# Designing a nanobody against a beta/gamma crystallin

The surface covered by the binder combined strands and loops, with aromatic and aliphatic side chains lying among polar ones. It belonged to a beta/gamma crystallin from unclassified Hyphomicrobiales, possibly one domain of that protein. Every structure and binding outcome described here was computed rather than measured.

Target sequence: MNRYCALALLLFVGSWPAQAGSPADQGFRKLTGPQIRMVLVGKTFTDETHFSNRYKADGTIDGFSMGKKILNTWRIVTDELCITNSFGELCYAVWKKGTDVQLVYKYSDITLYGSIK

Starting nanobody sequence: QVQLQESGGGLVQPGGSLRLSCAASGRTFIGYLVGWFRQAPGKGREFVASIGPDGGYTDYTDSVKGRFTISRDNAKNTMYLQMNNLKPEDTATYYCARWPWMYGGYVSEDIAHWGQGTQVTVSS

Backbone model:
């Protein structure tokens, strides 16, 4: 049952759907650099269960991941969102459909799903 | 489908060494945090070590610091755990895992991809 720390598994059953096709095939639009800033500044990107990250205008991210605070910064490079922390820096294309957002890393199968609130 | 294959476990005397490997196909580890967890009988799965996407960041649980070394070879899509000066309390099933770092250092079964495990037994 519990395989990690004392934290109970309180996960919502309705997880984000598995990636079946490109974000465009799912109706998402790729954002430009200025659009990424407009959409994220002052807002929270979250999957409701594992992370909640508030993007601040000064290039910092205020948030937590279950059980550990991670110091994140962000910047826009061309049309990508680059996020830096103690693990390194990764840059993502940002795709949006309504409040739903996908961060897509072009060098592997990493896609982070969530919504803007 | 992601497949992680651990190898290198076995029976070893106290003070001995083992090297665990975790191999995966394709570009399975690129951009991910990768790490080792262990589970002794009757206990939960516990963090052992992790390594960042470019190999610069490493982290270890206190009981293995100075004895275990994690490394990765992104060209071979393989991660390693060198275990030296093994003790009976290191006896466990060892699992490799990968997870995106947006989830932080915390790992749950629903966000990580896990191997099937390899047994390490430290006994005379």

Residues are numbered sequentially along each chain, not by an antibody scheme. CDR1, CDR2 and CDR3 are the nanobody's binding loops. Each trial altered the best design so far, called the template, and was compared with it.

## Trial 1: Position 33

The first change put isoleucine in place of the binder's Leu33, a CDR1 residue resting against target Phe87. The mutant was classified as affinity-reducing by prediction and was set aside. It had no reliable docked arrangement, so contacts could not explain why such a conservative change mattered.

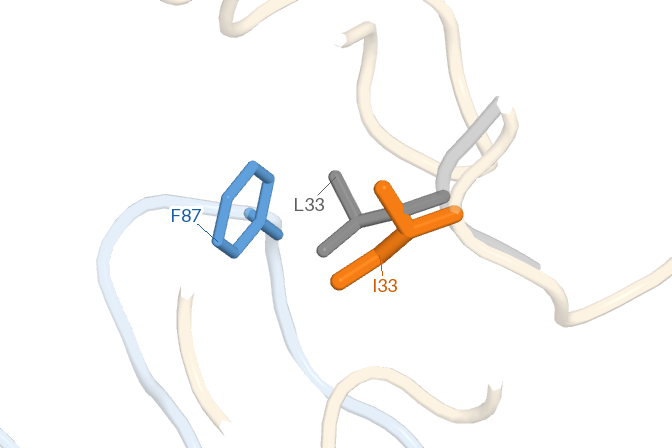
Isoleucine in place of Leu33 beside target Phe87, with the old side chain gray, the new one orange and target residues blue. Dashes in these pictures mark polar contacts in a single prediction; the description keeps to bonds found in a majority of the models.

## Trial 2: Positions 105, 106 and 110

CDR3 received glutamate in place of Gly105, isoleucine in place of Tyr106 and asparagine in place of Asp110. The glycine had grazed target Ile70 and Phe87, the tyrosine had contacted Met66, and the aspartate had hydrogen-bonded to His50. With these changes, predicted affinity fell. The binding geometry was uncertain, and no single change could be blamed.

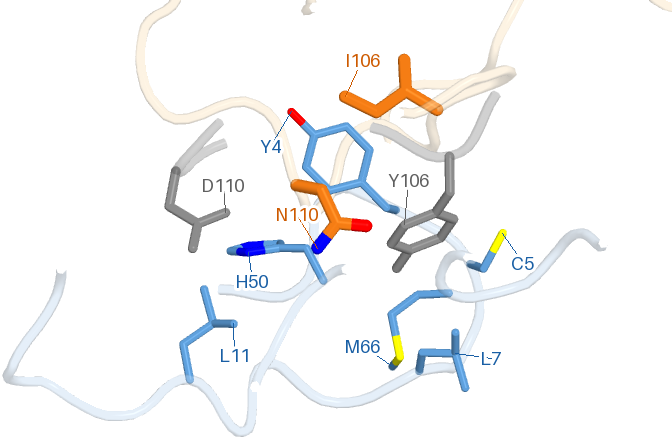
Asparagine in place of Asp110 and isoleucine in place of Tyr106, overlaid on the template's pose near target His50 and Met66.

## Trial 3: Positions 32, 57 and 103

This trial put phenylalanine in place of Tyr32, arginine in place of Tyr57 in CDR2, and threonine in place of Tyr103. On the target, Tyr32 had hydrogen-bonded to Asp109 and touched Ile110, Tyr57 had met Ser86 and Phe87, and Tyr103 had met His50, Phe51 and Leu112. The changes severely undermined the modelled interaction. No dependable pose emerged, perhaps because all three loops had been disturbed together.

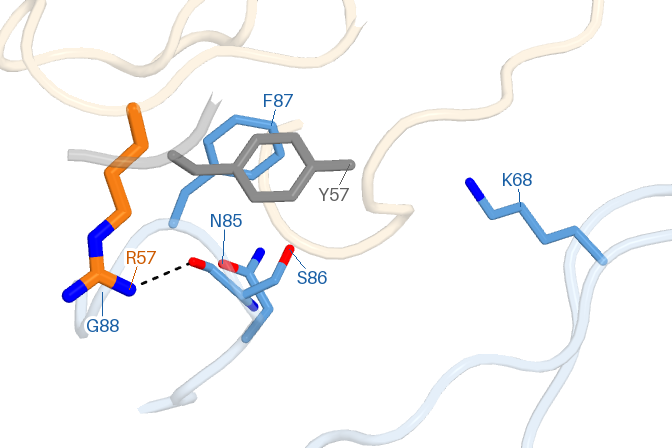
Arginine in place of Tyr57, near target Ser86, Phe87 and Gly88.

## Trial 4: Positions 30, 57 and 110

The binder received proline in place of Ile30, aspartate in place of Tyr57 and glutamate in place of Asp110. Ile30 had lain against target Tyr107 and Ser108, with a backbone hydrogen bond to the latter; the others had contacted target Ser86, Phe87 and His50. Prediction classed the mutant as strongly affinity-reducing, and its placement was unresolved. Proline lacks a backbone amide hydrogen and restricts loop shape, but its effect was not isolated.

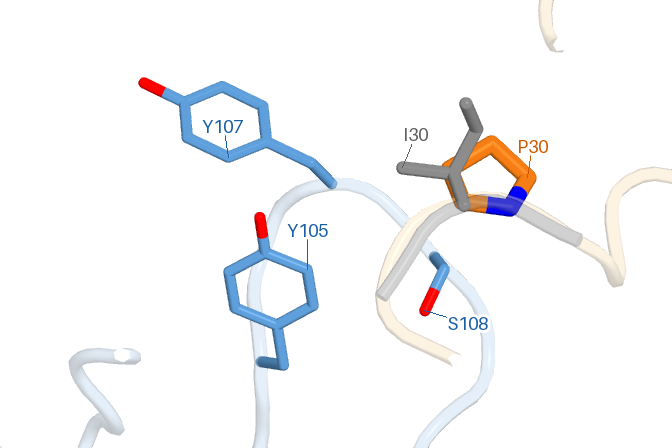
Proline in place of Ile30, near target Tyr105, Tyr107 and Ser108.

## Trial 5: Position 110

Glycine in place of the binder's Asp110 removed the side chain that had hydrogen-bonded to target His50. Predicted affinity fell sharply, and the model could not settle on a complex. The lost bond probably contributed, as might the extra flexibility that glycine gives a loop.

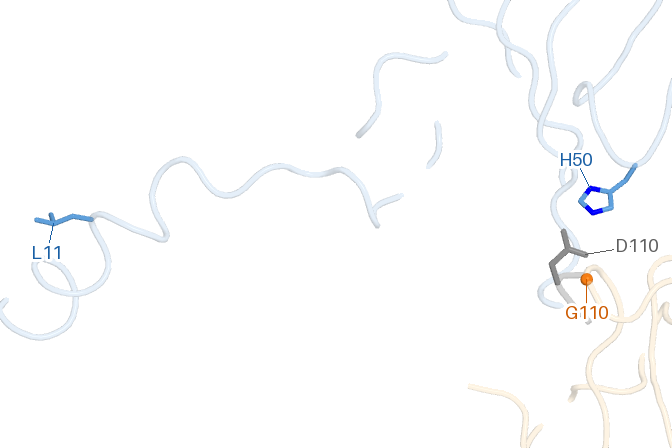
Glycine in place of Asp110, near target His50 and Leu11.

## Trial 6: Positions 32, 103 and 108

Phenylalanine went in place of both Tyr32 and Tyr103, and glycine in place of the binder's Ser108. Tyr32 had engaged target Asp109 and Ile110, Tyr103 had covered His50, Phe51 and Leu112, and the serine had only brushed His50. The modelled interaction was undermined. Each change removed a hydroxyl, but without a trustworthy structure their effects could not be separated.

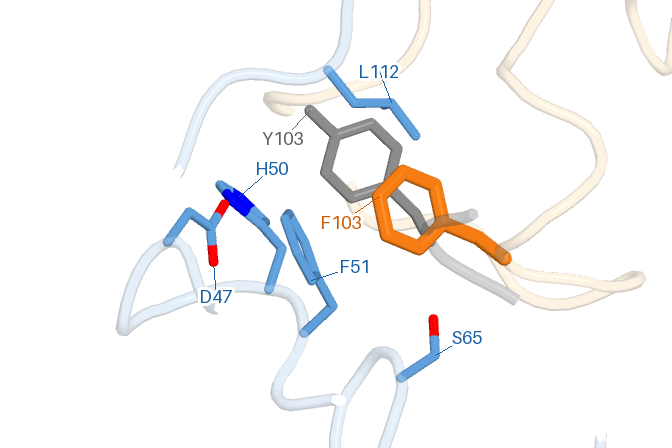
Phenylalanine in place of Tyr103, near target His50, Phe51 and Leu112.

## Trial 7: Positions 31, 103 and 108

The changes were serine in place of Gly31, phenylalanine in place of Tyr103 and alanine in place of the binder's Ser108. Gly31 had lightly touched target Leu90, Tyr105 and Ile110, while the other two had adjoined target His50. The predicted classification was strongly affinity-reducing. Docking was inconclusive and did not identify the cause.

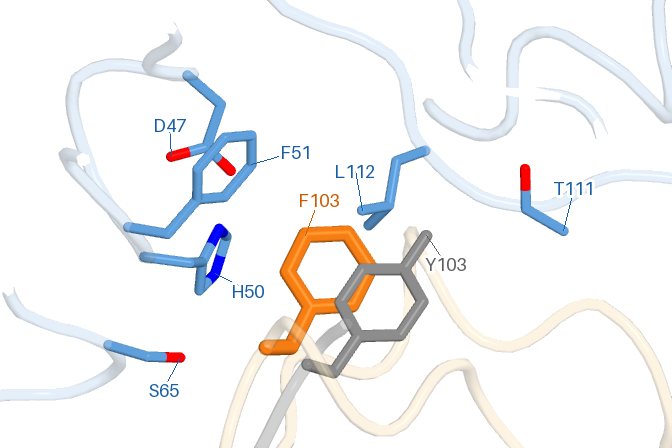
Phenylalanine in place of Tyr103, with target Asp47, His50, Phe51 and Leu112.

## Trial 8: Positions 30, 54 and 108

The binder received arginine in place of Ile30, threonine in place of Asp54 and leucine in place of Ser108. Ile30 had contacted target Tyr107 and Ser108; the other two had skimmed target Phe87 and His50, respectively. Expected affinity fell, with no clear binding mode. A long, charged side chain may have suited the first site poorly, though it was not tested alone.

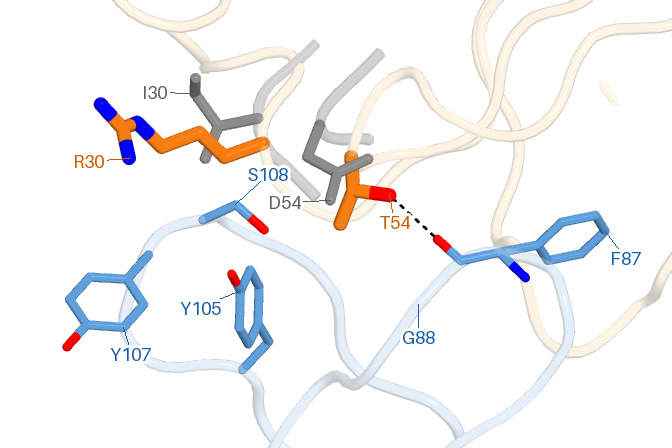
Arginine in place of Ile30 and threonine in place of Asp54, near target Phe87, Tyr107 and Ser108.

## Trial 9: Position 31

Serine in place of Gly31 was tested alone, where CDR1 passed close to target Leu90, Tyr105 and Ile110. The change greatly weakened the predicted interaction and left the pose uncertain. Glycine may have allowed a close approach or backbone bend that serine could not. This change alone could have accounted for trial 7.

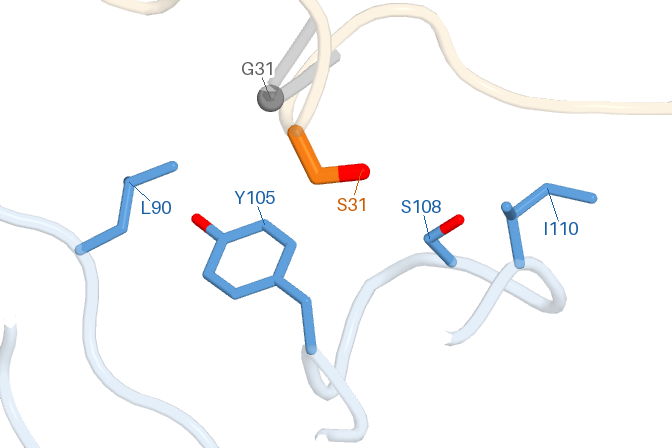
Serine in place of Gly31, near target Leu90, Tyr105 and Ile110.

## Trial 10: Position 32

Isoleucine in place of the binder's Tyr32 removed a side chain that had bonded to target Asp109 and leaned on Ile110. The mutant was computed to be strongly affinity-reducing. No convincing complex was obtained, but a short side chain branched next to the backbone may have fitted this site badly.

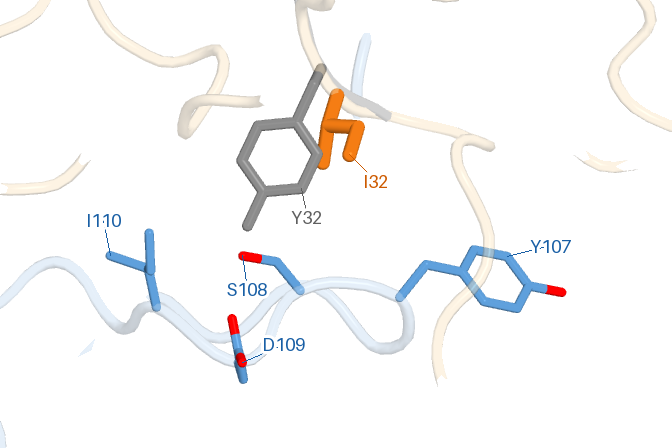
Isoleucine in place of Tyr32, near target Asp109 and Ile110.

## Trial 11: Positions 56, 103 and 110

This trial combined serine in place of Gly56, phenylalanine in place of Tyr103 and glycine in place of Asp110. Gly56, in CDR2, had made no lasting contact, while the others had both engaged target His50. Predicted affinity dropped steeply, and the pose was again unreliable. Glycine at 110 had done similar harm alone, so little was learned about its companions.

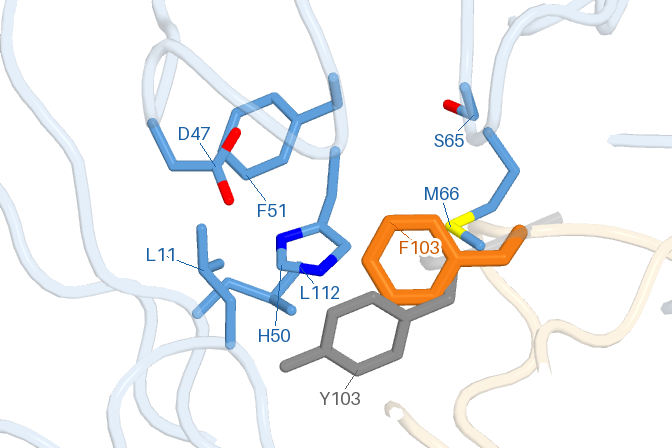
Phenylalanine in place of Tyr103, near target His50, Phe51, Met66 and Leu112.

## Trial 12: Positions 101, 102 and 103

Phenylalanine went in place of each of Trp101, Met102 and Tyr103 in CDR3. The tryptophan had covered target Asn85 and Phe87 through Leu90. The other two had shared target Phe51 and Leu112, with the tyrosine also touching His50. The changes greatly reinforced the modelled interaction, and this design became the template.

The binder's Phe101 kept its predecessor's contacts and added a backbone hydrogen bond to target Asn85. Phe102 reached further, to target Phe45 and Ile83, while Phe103 lay against Phe51, Met66 and Leu112. Binder Ile111 also met target Met66, although the salt bridge from binder Arg98 to target Asp109 disappeared. The rings probably filled this hydrophobic patch better, but the credit belonged to the set.

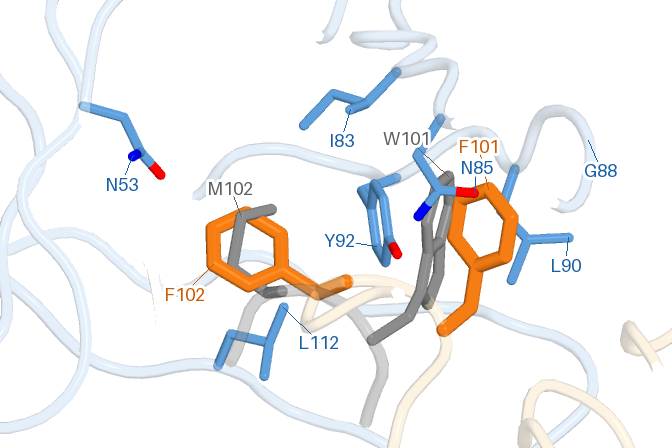
Phenylalanine in place of Trp101 and Met102, among target Ile83, Asn85, Leu90 and Leu112.

## Trial 13: Positions 103, 110 and 111

The template received tyrosine in place of Phe103, threonine in place of Asp110 and valine in place of Ile111. Phe103 had contacted target Phe51, Met66 and Leu112, Asp110 had bonded to His50, and Ile111 had touched His50 and Met66. The mutant was classed as affinity-reducing by prediction.

The binder shifted: its Tyr103 made only glancing contacts, and Thr110 and Val111 made no stable ones. Binder Arg98 regained its salt bridge, which apparently could not offset the lost grip around target His50 and Met66.

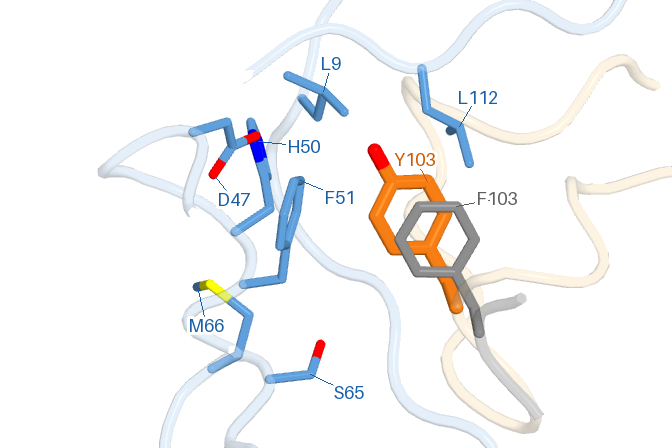
Tyrosine in place of Phe103, near target His50, Phe51, Met66 and Leu112.

## Trial 14: Position 33

Isoleucine in place of Leu33, against target Phe87, was tried on the current template. Predicted affinity rose, and the change was carried forward. Ile33 kept the same partner, and the binder's Ser108 gained contact with target Met66. The local contacts did not explain the gain, but the contrast with trial 1 suggested that the effect depended on the CDR3 sequence.

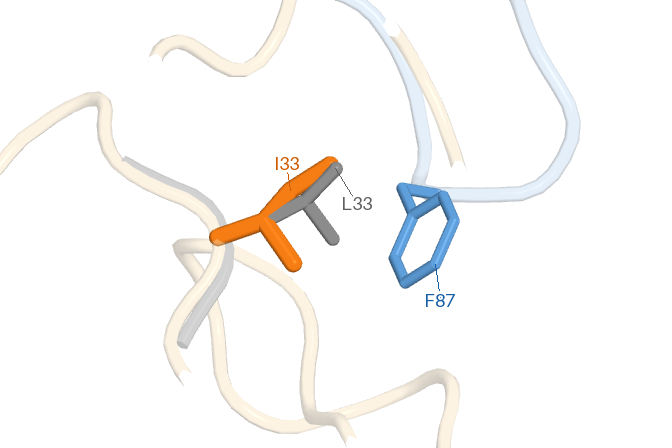
Isoleucine in place of Leu33, beside target Phe87.

## Trial 15: Position 107

Serine went in place of the binder's Val107, a CDR3 residue that had just reached target Met66. The change undermined the predicted interaction. The new serine touched target Lys68, while the neighbouring binder Ser108 lost Met66. Valine may have helped hold the loop against that nonpolar side chain.

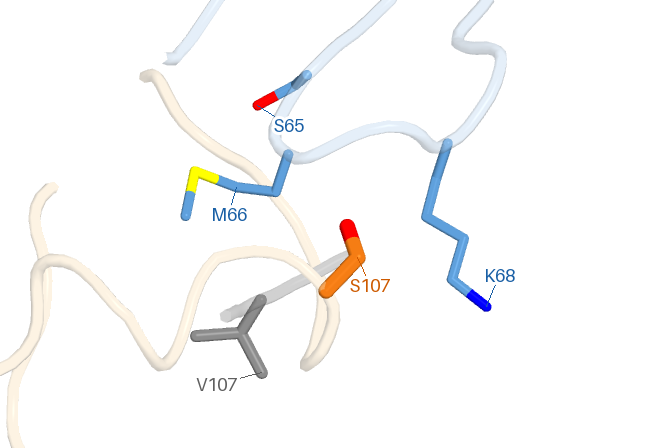
Serine in place of Val107, near target Ser65, Met66 and Lys68.

## Trial 16: Positions 32, 56 and 106

The changes were methionine in place of Tyr32, arginine in place of Gly56 and leucine in place of Tyr106. Tyr32 had engaged target Asp109 and Ile110, Gly56 had no steady partner, and Tyr106 had lain on target Met66, Lys68 and Ile70. The mutant was predicted to be affinity-enhancing and became the template.

Met32 retained target Ile110 without the hydrogen bond to Asp109, Leu106 met target Ser65, Met66 and Lys68, and Arg56 stayed unengaged. Binder Ile30, Tyr57 and Phe103 gained contact with target Tyr105, Gly88 and His50, respectively. Tyr57 left target Ser86, and binder Arg27 lost a salt bridge to Asp109. Better packing may have outweighed the polar losses, though no change was isolated. Unbranched methionine perhaps fitted position 32 in a way isoleucine had not, albeit on a different template.

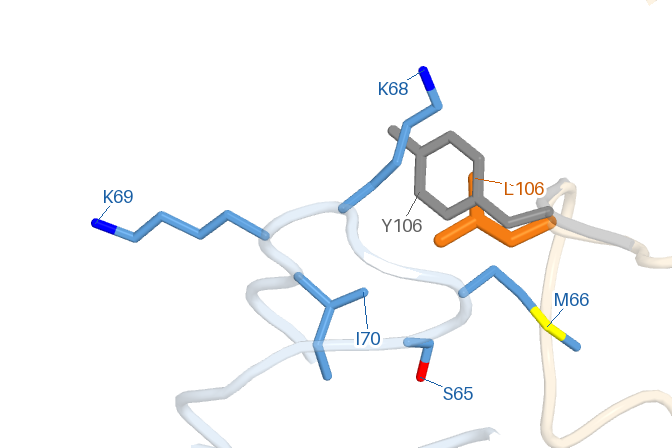
Leucine in place of Tyr106, near target Ser65, Met66, Lys68 and Ile70.

## Trial 17: Position 33

Phenylalanine went in place of the binder's Ile33, which had rested on target Phe87. Expected affinity fell sharply, and no credible pose remained. The ring was probably too bulky for a site that had accommodated smaller aliphatic side chains.

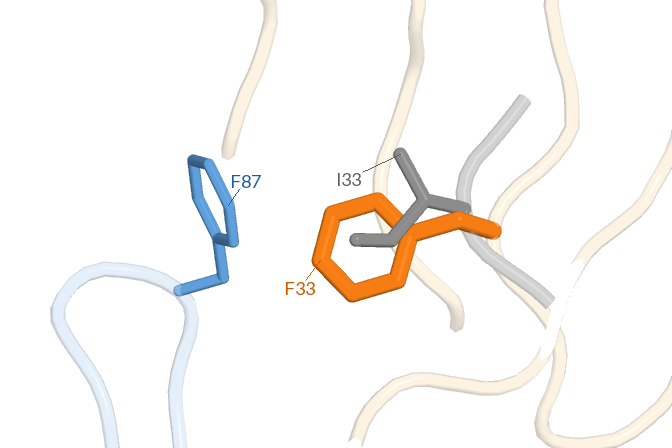
Phenylalanine in place of Ile33, beside target Phe87.

## Trial 18: Position 33

Valine in place of the binder's Ile33 shortened the side chain facing target Phe87. The modelled interaction was essentially undisturbed, and the template was retained. Valine still touched Phe87, suggesting that a compact branched side chain was sufficient.

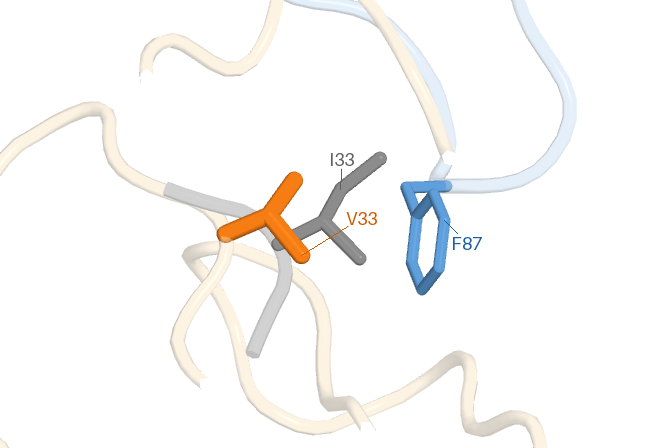
Valine in place of Ile33, beside target Phe87.

## The final design

The best design came from trial 16. It differed from the start by Met32, Ile33, Arg56, Phe101, Phe102, Phe103 and Leu106. Its predicted binding was far better, and its interface was modelled with confidence.

Final nanobody sequence: QVQLQESGGGLVQPGGSLRLSCAASGRTFIGMIVGWFRQAPGKGREFVASIGPDGRYTDYTDSVKGRFTISRDNAKNTMYLQMNNLKPEDTATYYCARWPFFFGGLVSEDIAHWGQGTQVTVSS

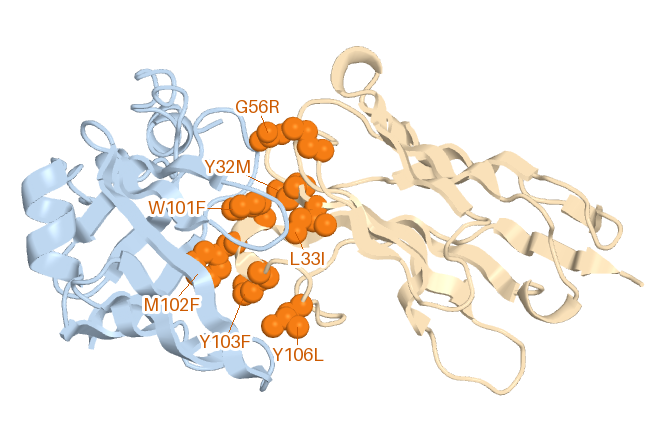
The final complex, with the target pale blue, the binder pale orange and side chains that differ from the start as orange spheres.

## What the target wants from a binder

The predictions favored phenylalanines together at binder positions 101 to 103, covering the target's Asn85 to Leu90 stretch and the hydrophobic patch of Phe45, Phe51, Ile83 and Leu112. Around target His50 and Met66, they favored keeping the binder's hydrogen-bonding Asp110 alongside nonpolar Leu106, Val107 and Ile111.

In CDR1, the preferred design had Ile30 against target Tyr105, Tyr107 and Ser108, glycine at 31, and flexible methionine at 32 against target Ile110. Target Phe87 was met by binder Tyr57 and, once CDR3 had changed, was best served by isoleucine or valine at 33. Binder Arg98 paired with target Asp109 in the final model, but that salt bridge did not track predicted affinity.

The single changes that the predictions disfavored were serine at 31 or 107, isoleucine at 32, phenylalanine at 33 and glycine at 110. Each verdict applied to the template on which it was tested.